# Shaping a minibinder against the response regulator UvrY

The starting design is a 91-residue minibinder that rests its second and third helices against the target, response regulator UvrY from Actinomycetota. Every structure and effect described here comes from computational prediction, not measurement.

Target sequence: MIRIVVIDDHPALRAGVRTVIEAEPGLVFAGESAGDEESLWPLLHRTRPDLVLLDYHLPSTDGLQLCHRIKRQATPPRVLVHSAYASPPLALPAILARADGLVDKGLAARELFAAIRLVHRGDRLIPEVSPYLRGEALSQLDERDRPIVGMLLDGASDAEIAQAAGVEAADVEHATRRILARLTQSIPVAGG

Starting design: MSEEDREILEKIEEVADEVIEEGDMEGASVEKALRVAGKISYAAALIAELVFESENAYELLDEIDEKMEEVEKISEAVAAKLYEELKEELE

On binder helix 2, I47, A48 and V51 lie along a target helix, covering its A12, L13, G16 and T19. Binder F52 sits among target V17, V20, A108, A109 and L112. On binder helix 3, Y58 meets target K105, while L61, D62, I64, D65 and M68 gather around target residues H10 to L13. Binder E72 forms a salt bridge with target R14.

Each variant changes the binder and is compared with the parent sequence, meaning the best design so far.

## 1. Positions 59 and 65

Tighter or looser binding after E to L at position 59 and D to Q at position 65? Looser, by prediction. Binder E59 has no steady target contact in the parent sequence, whereas D65 rests against target H10 and P11. The variant cannot be placed reliably on the target. Position 65 is the likelier cause, but the two changes are not separated.

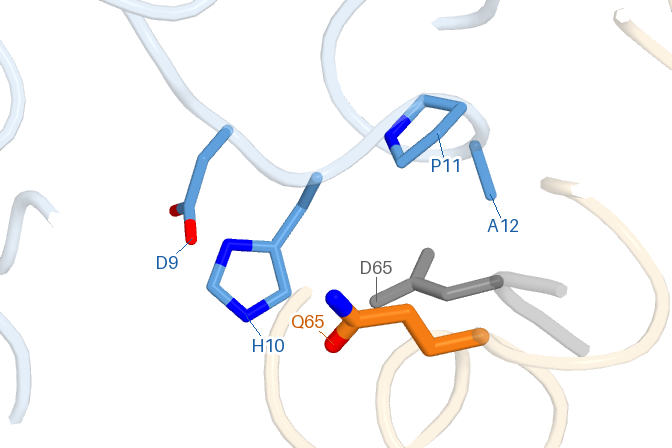
D to Q at binder position 65, with the old side chain in gray, the new one in orange, and target D9, H10, P11 and A12 in blue. Each close-up shows one of several predicted models, with close polar atoms joined by dashes; the discussion ignores those that don't recur across predictions.

## 2. Position 44

Does A to G at position 44 make a stronger binder than the parent sequence? Yes, it is predicted to be stronger. Binder A44 only grazes target A15, G16 and T19. G44 makes a backbone hydrogen bond to target T19, and binder D65 gains a hydrogen bond to target H10. Removing the methyl group may let the helices settle closer together. G44 is carried forward.

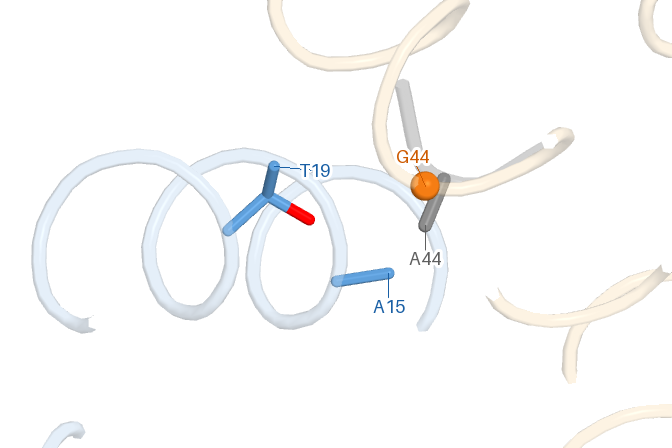
A to G at binder position 44, beside target A15 and T19.

## 3. Position 58

Is the effect of Y to Q at position 58 on predicted affinity enhancing, neutral or detrimental? Detrimental. Binder Y58 lies against target K105. Q58 instead touches and hydrogen-bonds to target H10, while binder D65 loses its own bond to that histidine. The glutamine seems to give up a useful ring contact only to compete for an existing partner.

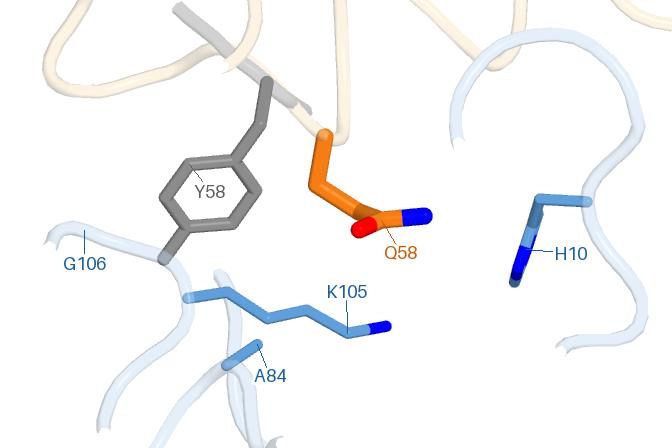
Y to Q at binder position 58, with target H10, A84, K105 and G106.

## 4. Positions 47 and 58

Should I to H at position 47 with Y to Q at position 58 count as a gain-of-binding variant? No, it is predicted to lose a great deal of binding. In the parent sequence, binder I47 covers target G16 and binder Y58 meets target K105. No dependable bound arrangement emerges for the variant. The loss exceeds that from Q58 alone, suggesting that a polar ring fits poorly at position 47.

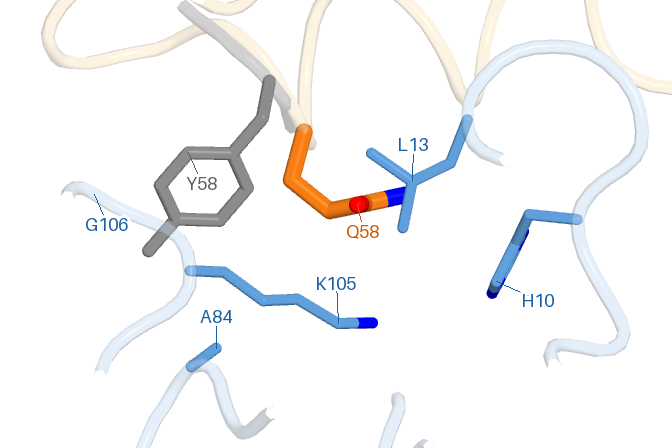
Y to Q at binder position 58, overlaid on the parent sequence's pose near target H10, L13 and K105.

## 5. Position 65

Compared with the parent sequence, does D to A at position 65 improve binding? No, predicted binding declines sharply. Binder D65 touches target H10 and P11, and hydrogen-bonds to target H10 and the backbone of target A12. Aspartate suits the start of a helix, where backbone NH groups need partners. An alanine side chain cannot accept these bonds, which may explain why the variant has no reliable placement.

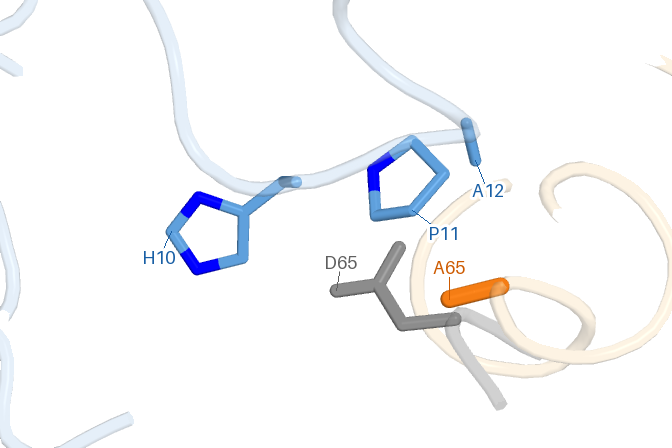
D to A at binder position 65, beside target H10, P11 and A12.

## 6. Position 65

Is D to E at position 65 affinity-enhancing, affinity-reducing or neutral? Strongly affinity-reducing, as modelled. Glutamate keeps the charge, yet the binder's position on the target becomes uncertain. Its extra methylene group probably carries the carboxylate beyond the spot where it can bond to both target H10 and the backbone of target A12.

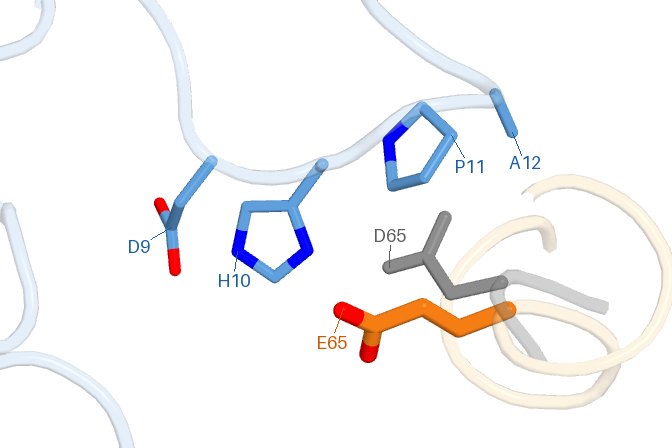
D to E at binder position 65, overlaid on the parent sequence's pose near target D9, H10, P11 and A12.

## 7. Position 47

Is binding tighter or looser after I to V at position 47? Tighter, in the prediction. Binder I47 sits on target G16, whereas V47 sits on target A12. Binder E69 gains contact with target P11, although binder D62 loses its hydrogen bond to target H10. A shorter nonpolar branch may fit better where the helices run close together. V47 is carried forward.

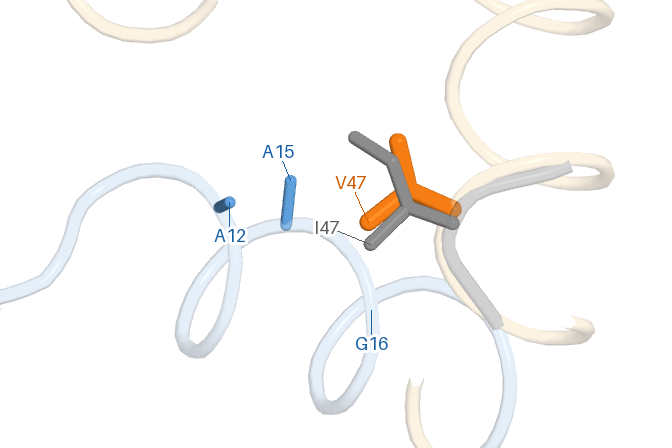
I to V at binder position 47, facing target A12, A15 and G16.

## 8. Position 58

Is the variant with Y to E at position 58 a stronger binder than the parent sequence? No, it is computed to be much weaker. Binder Y58 leans on target L13 and K105, and E58 replaces that packing with a salt bridge to the lysine. Binder V47 and F52 add contacts with target G16 and A108, respectively. A charge pair apparently cannot replace the ring's broad surface.

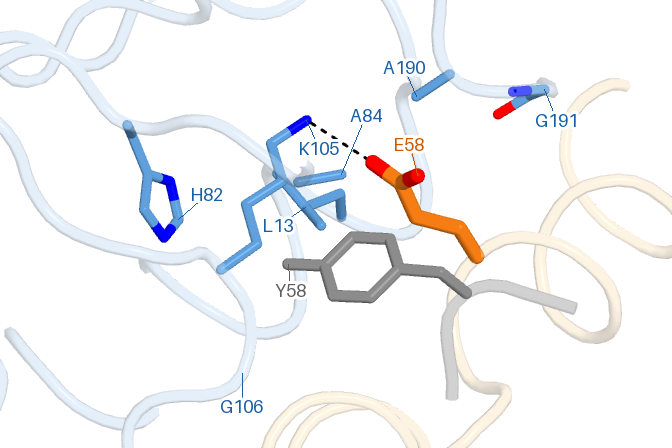
Y to E at binder position 58, with target L13, H82, A84 and K105.

## 9. Positions 65 and 72

Taken together, are D to N at position 65 and E to K at position 72 enhancing, neutral or detrimental for predicted affinity? Severely detrimental. The variant has no trustworthy pose, so its contacts are unknown. Asparagine removes the charge from binder D65's site beside target H10, and lysine reverses the charge that pairs binder E72 with target R14. Either could contribute.

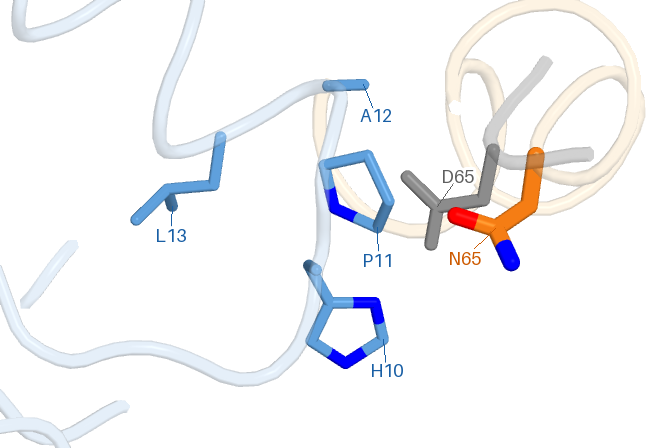
D to N at binder position 65, overlaid on the parent sequence's pose near target H10, P11, A12 and L13.

## 10. Positions 45 and 52

Do A to L at position 45 and F to M at position 52 give a gain of binding? No, a large loss is predicted. Binder A45 only brushes target T19, while binder F52 nestles among target V17, V20, A109 and L112. The variant cannot be positioned with confidence. Losing the ring is a plausible cause, though this pair does not isolate it.

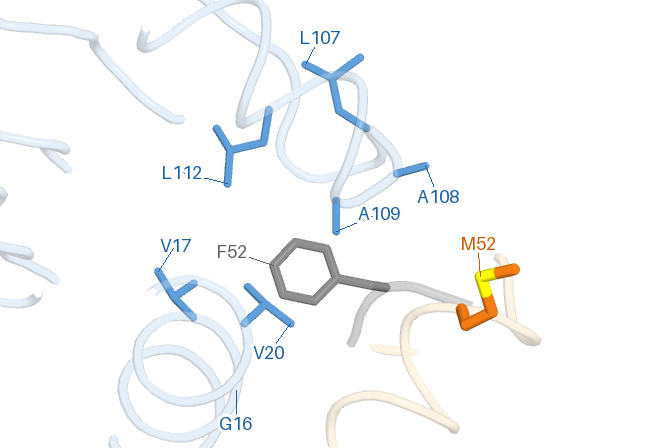
F to M at binder position 52, overlaid on the parent sequence's pose among target V17, V20, A109 and L112.

## 11. Position 75

Does S to R at position 75 improve on the parent sequence's binding? Yes, predicted binding improves. Binder S75 makes no lasting target contact. R75 reaches target E32 to form a salt bridge and lies against target R18 despite their like charges. These contacts seem to outweigh both that repulsion and the loss of binder E72's bridge to target R14. R75 is carried forward.

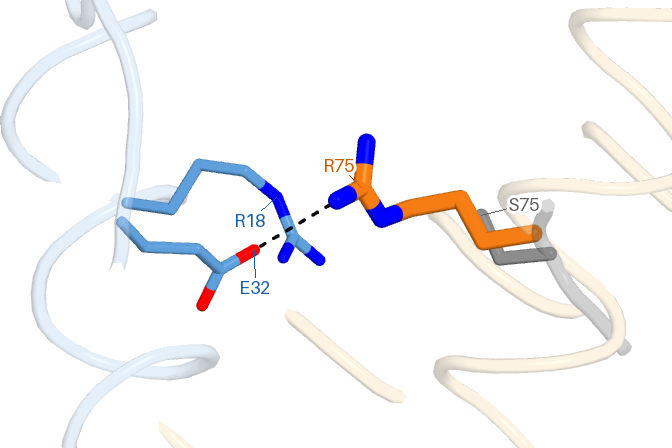
S to R at binder position 75, beside target R18 and E32.

## 12. Positions 61 and 75

Is L to N at position 61 with R to Y at position 75 affinity-enhancing, affinity-reducing or neutral? Greatly affinity-reducing, by prediction. Asparagine puts a polar group where binder L61 covers target H10 and L13, and tyrosine cannot keep binder R75's salt bridge to target E32. No convincing complex is found, and neither change can be blamed alone.

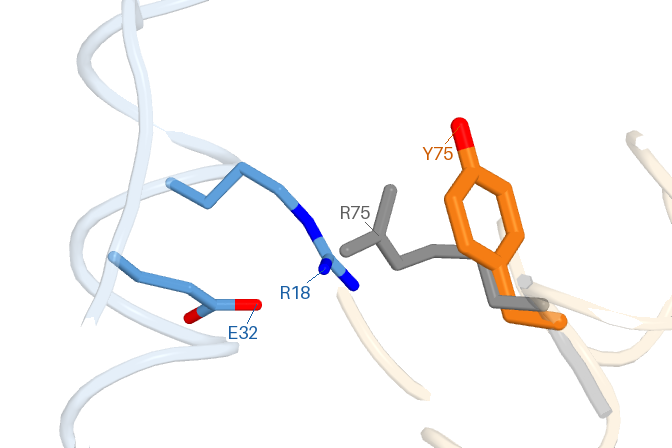
R to Y at binder position 75, beside target R18 and E32.

## 13. Position 79

Tighter or looser binding after A to E at position 79? Neither, really, in the prediction. Binder A79 has no steady target partner. E79 forms a salt bridge with target R18, and binder E72 regains its bridge to target R14. Charge pairs at an interface's edge may only just repay the cost of shedding water. The parent sequence keeps A79.

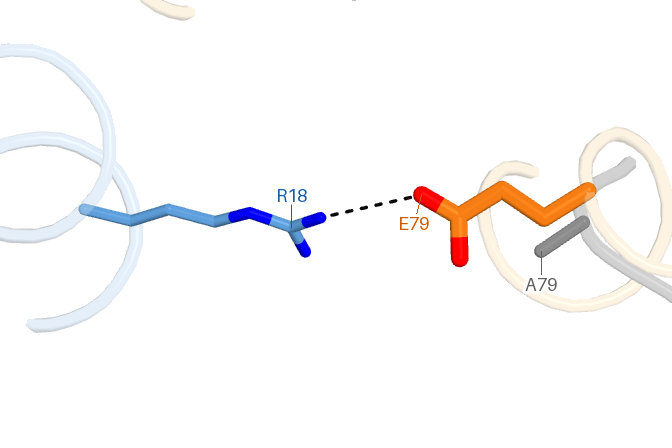
A to E at binder position 79, beside target R18.

## 14. Position 61

Does L to F at position 61 make a stronger binder? No, the two are predicted to be about equivalent. Binder L61 touches target H10 and L13. F61 adds target A12, and binder E72 again pairs with target R14. The site appears to accommodate a larger nonpolar group without rewarding it. The change is not kept.

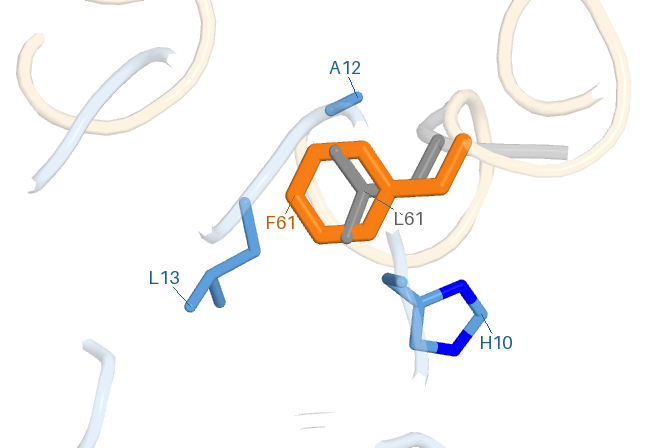
L to F at binder position 61, against target H10, A12 and L13.

## 15. Position 52

Is F to M at position 52, on its own, enhancing, neutral or detrimental for modelled affinity? Highly detrimental. Binder M52 keeps the ring's contacts with target V17, V20 and A109 but misses target L112. Binder G44 and A48 lose their hold on target T19, and binder M68 leaves target P11. New contacts from binder V47 to target G16 and binder Y58 to target H10 do not compensate. The rigid ring may help seat the whole interface.

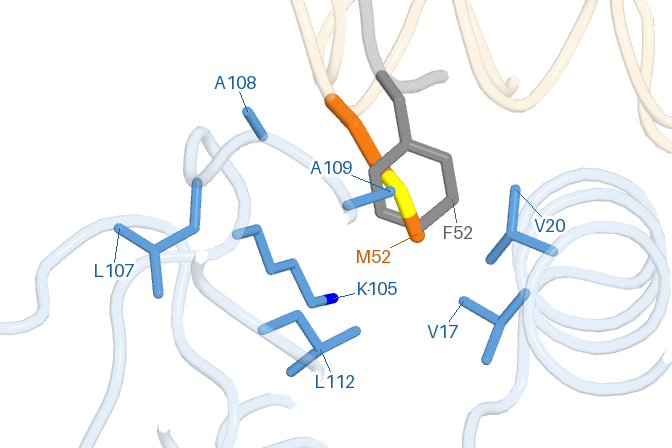
F to M at binder position 52, among target V17, V20, A109 and L112.

## 16. Positions 45 and 61

Should A to K at position 45 with L to I at position 61 be considered a gain-of-binding variant? Yes, it is expected to gain binding. Binder K45, like the alanine, only skims target T19. Binder I61 keeps target H10 and L13 and adds target A12, while binder E72 recovers its bridge to target R14. Variant 14 gains the same contacts without benefit, so they do not explain the result or show which change matters. Both are carried forward.

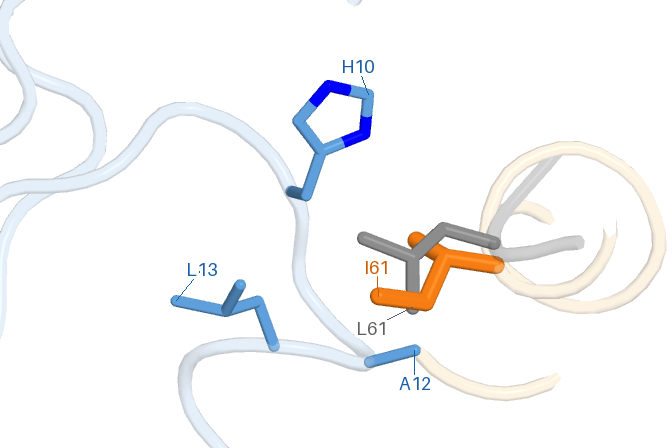
L to I at binder position 61, against target H10, A12 and L13.

## 17. Position 72

Compared with the parent sequence, does E to H at position 72 improve binding? No, predicted binding is on a par. Binder E72 pairs with target R14 but also lies near the like-charged target E32. H72 gives up the bridge and rests against that glutamate, so lost attraction and relieved repulsion may cancel. The parent sequence keeps E72.

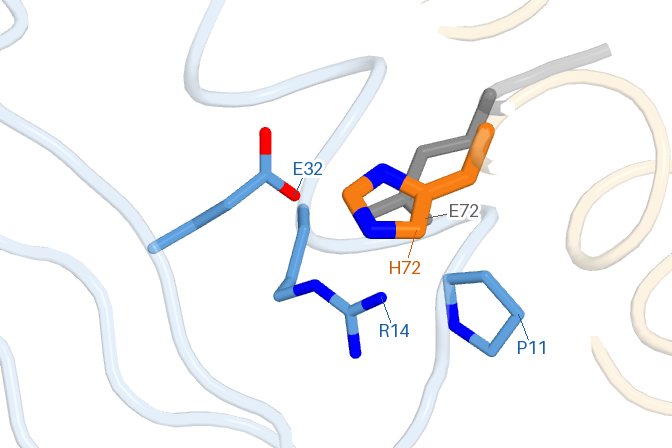
E to H at binder position 72, with target P11, R14 and E32.

## 18. Position 65

Is D to K at position 65 affinity-enhancing, affinity-reducing or neutral? Sharply affinity-reducing, as computed. Binder K65 retains contact with target P11 but loses the aspartate's hydrogen bonds to target H10 and the backbone of target A12. Binder D62 picks up a bond to target H10 without making good the loss. A positive group that cannot accept hydrogen bonds is probably ill suited to this helix start.

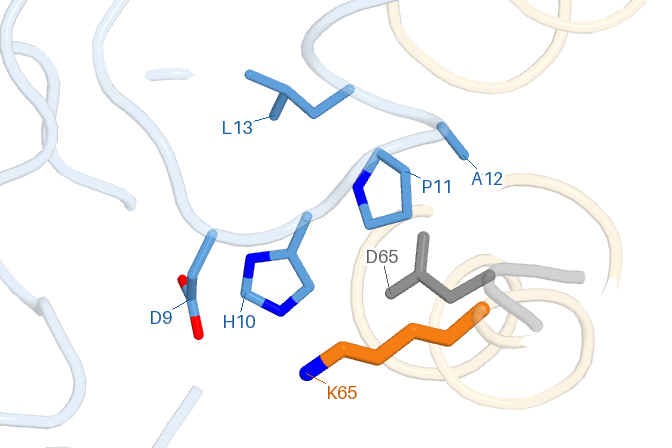
D to K at binder position 65, with target D9, H10, P11, A12 and L13.

## The resulting design

The best design overall is variant 16: MSEEDREILEKIEEVADEVIEEGDMEGASVEKALRVAGKISYAGKLVAELVFESENAYELIDEIDEKMEEVEKIREAVAAKLYEELKEELE

It carries A to G at position 44, A to K at position 45, I to V at position 47, L to I at position 61 and S to R at position 75. Its interface is modelled with confidence, and its predicted binding is far better than the starting design's.

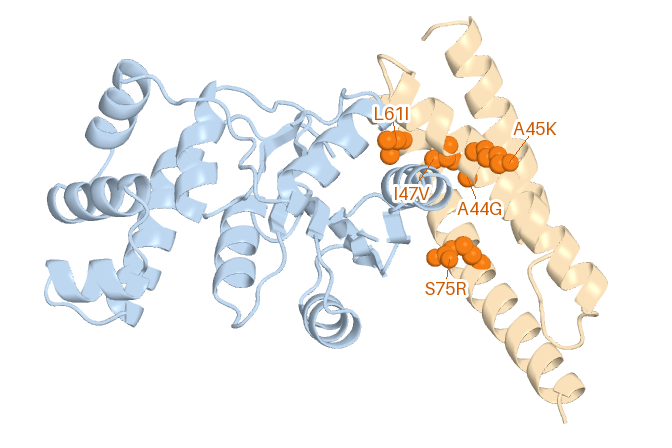
The whole final complex, with the target in pale blue, the binder in pale orange and the side chains that differ from the start as orange spheres.

## What this target wants from a binder

The predictions favor three binder anchors. D65 hydrogen-bonds to target H10 and the backbone of target A12, and even glutamate cannot stand in for it. F52 sets an aromatic ring among target V17, V20, A109 and L112. Y58 lays another against target L13 and K105.

Along binder helix 2, they favor compact residues facing the target helix, with glycine at 44 and valine at 47. On helix 3, position 61 accepts nonpolar side chains of several shapes, and position 75 benefits from an arginine that reaches target E32. K45 and I61 are supported only as a pair, and the single changes at 72 and 79 make little difference.

The predictions argue against replacing binder D65, using methionine at 52, or trading the ring at 58 for glutamine or glutamate. Polar residues at 47 and 61 also look unfavorable, though that evidence comes only from paired changes. Overall, they favor preserving the anchors' fit over adding a salt bridge or hydrogen bond at their expense.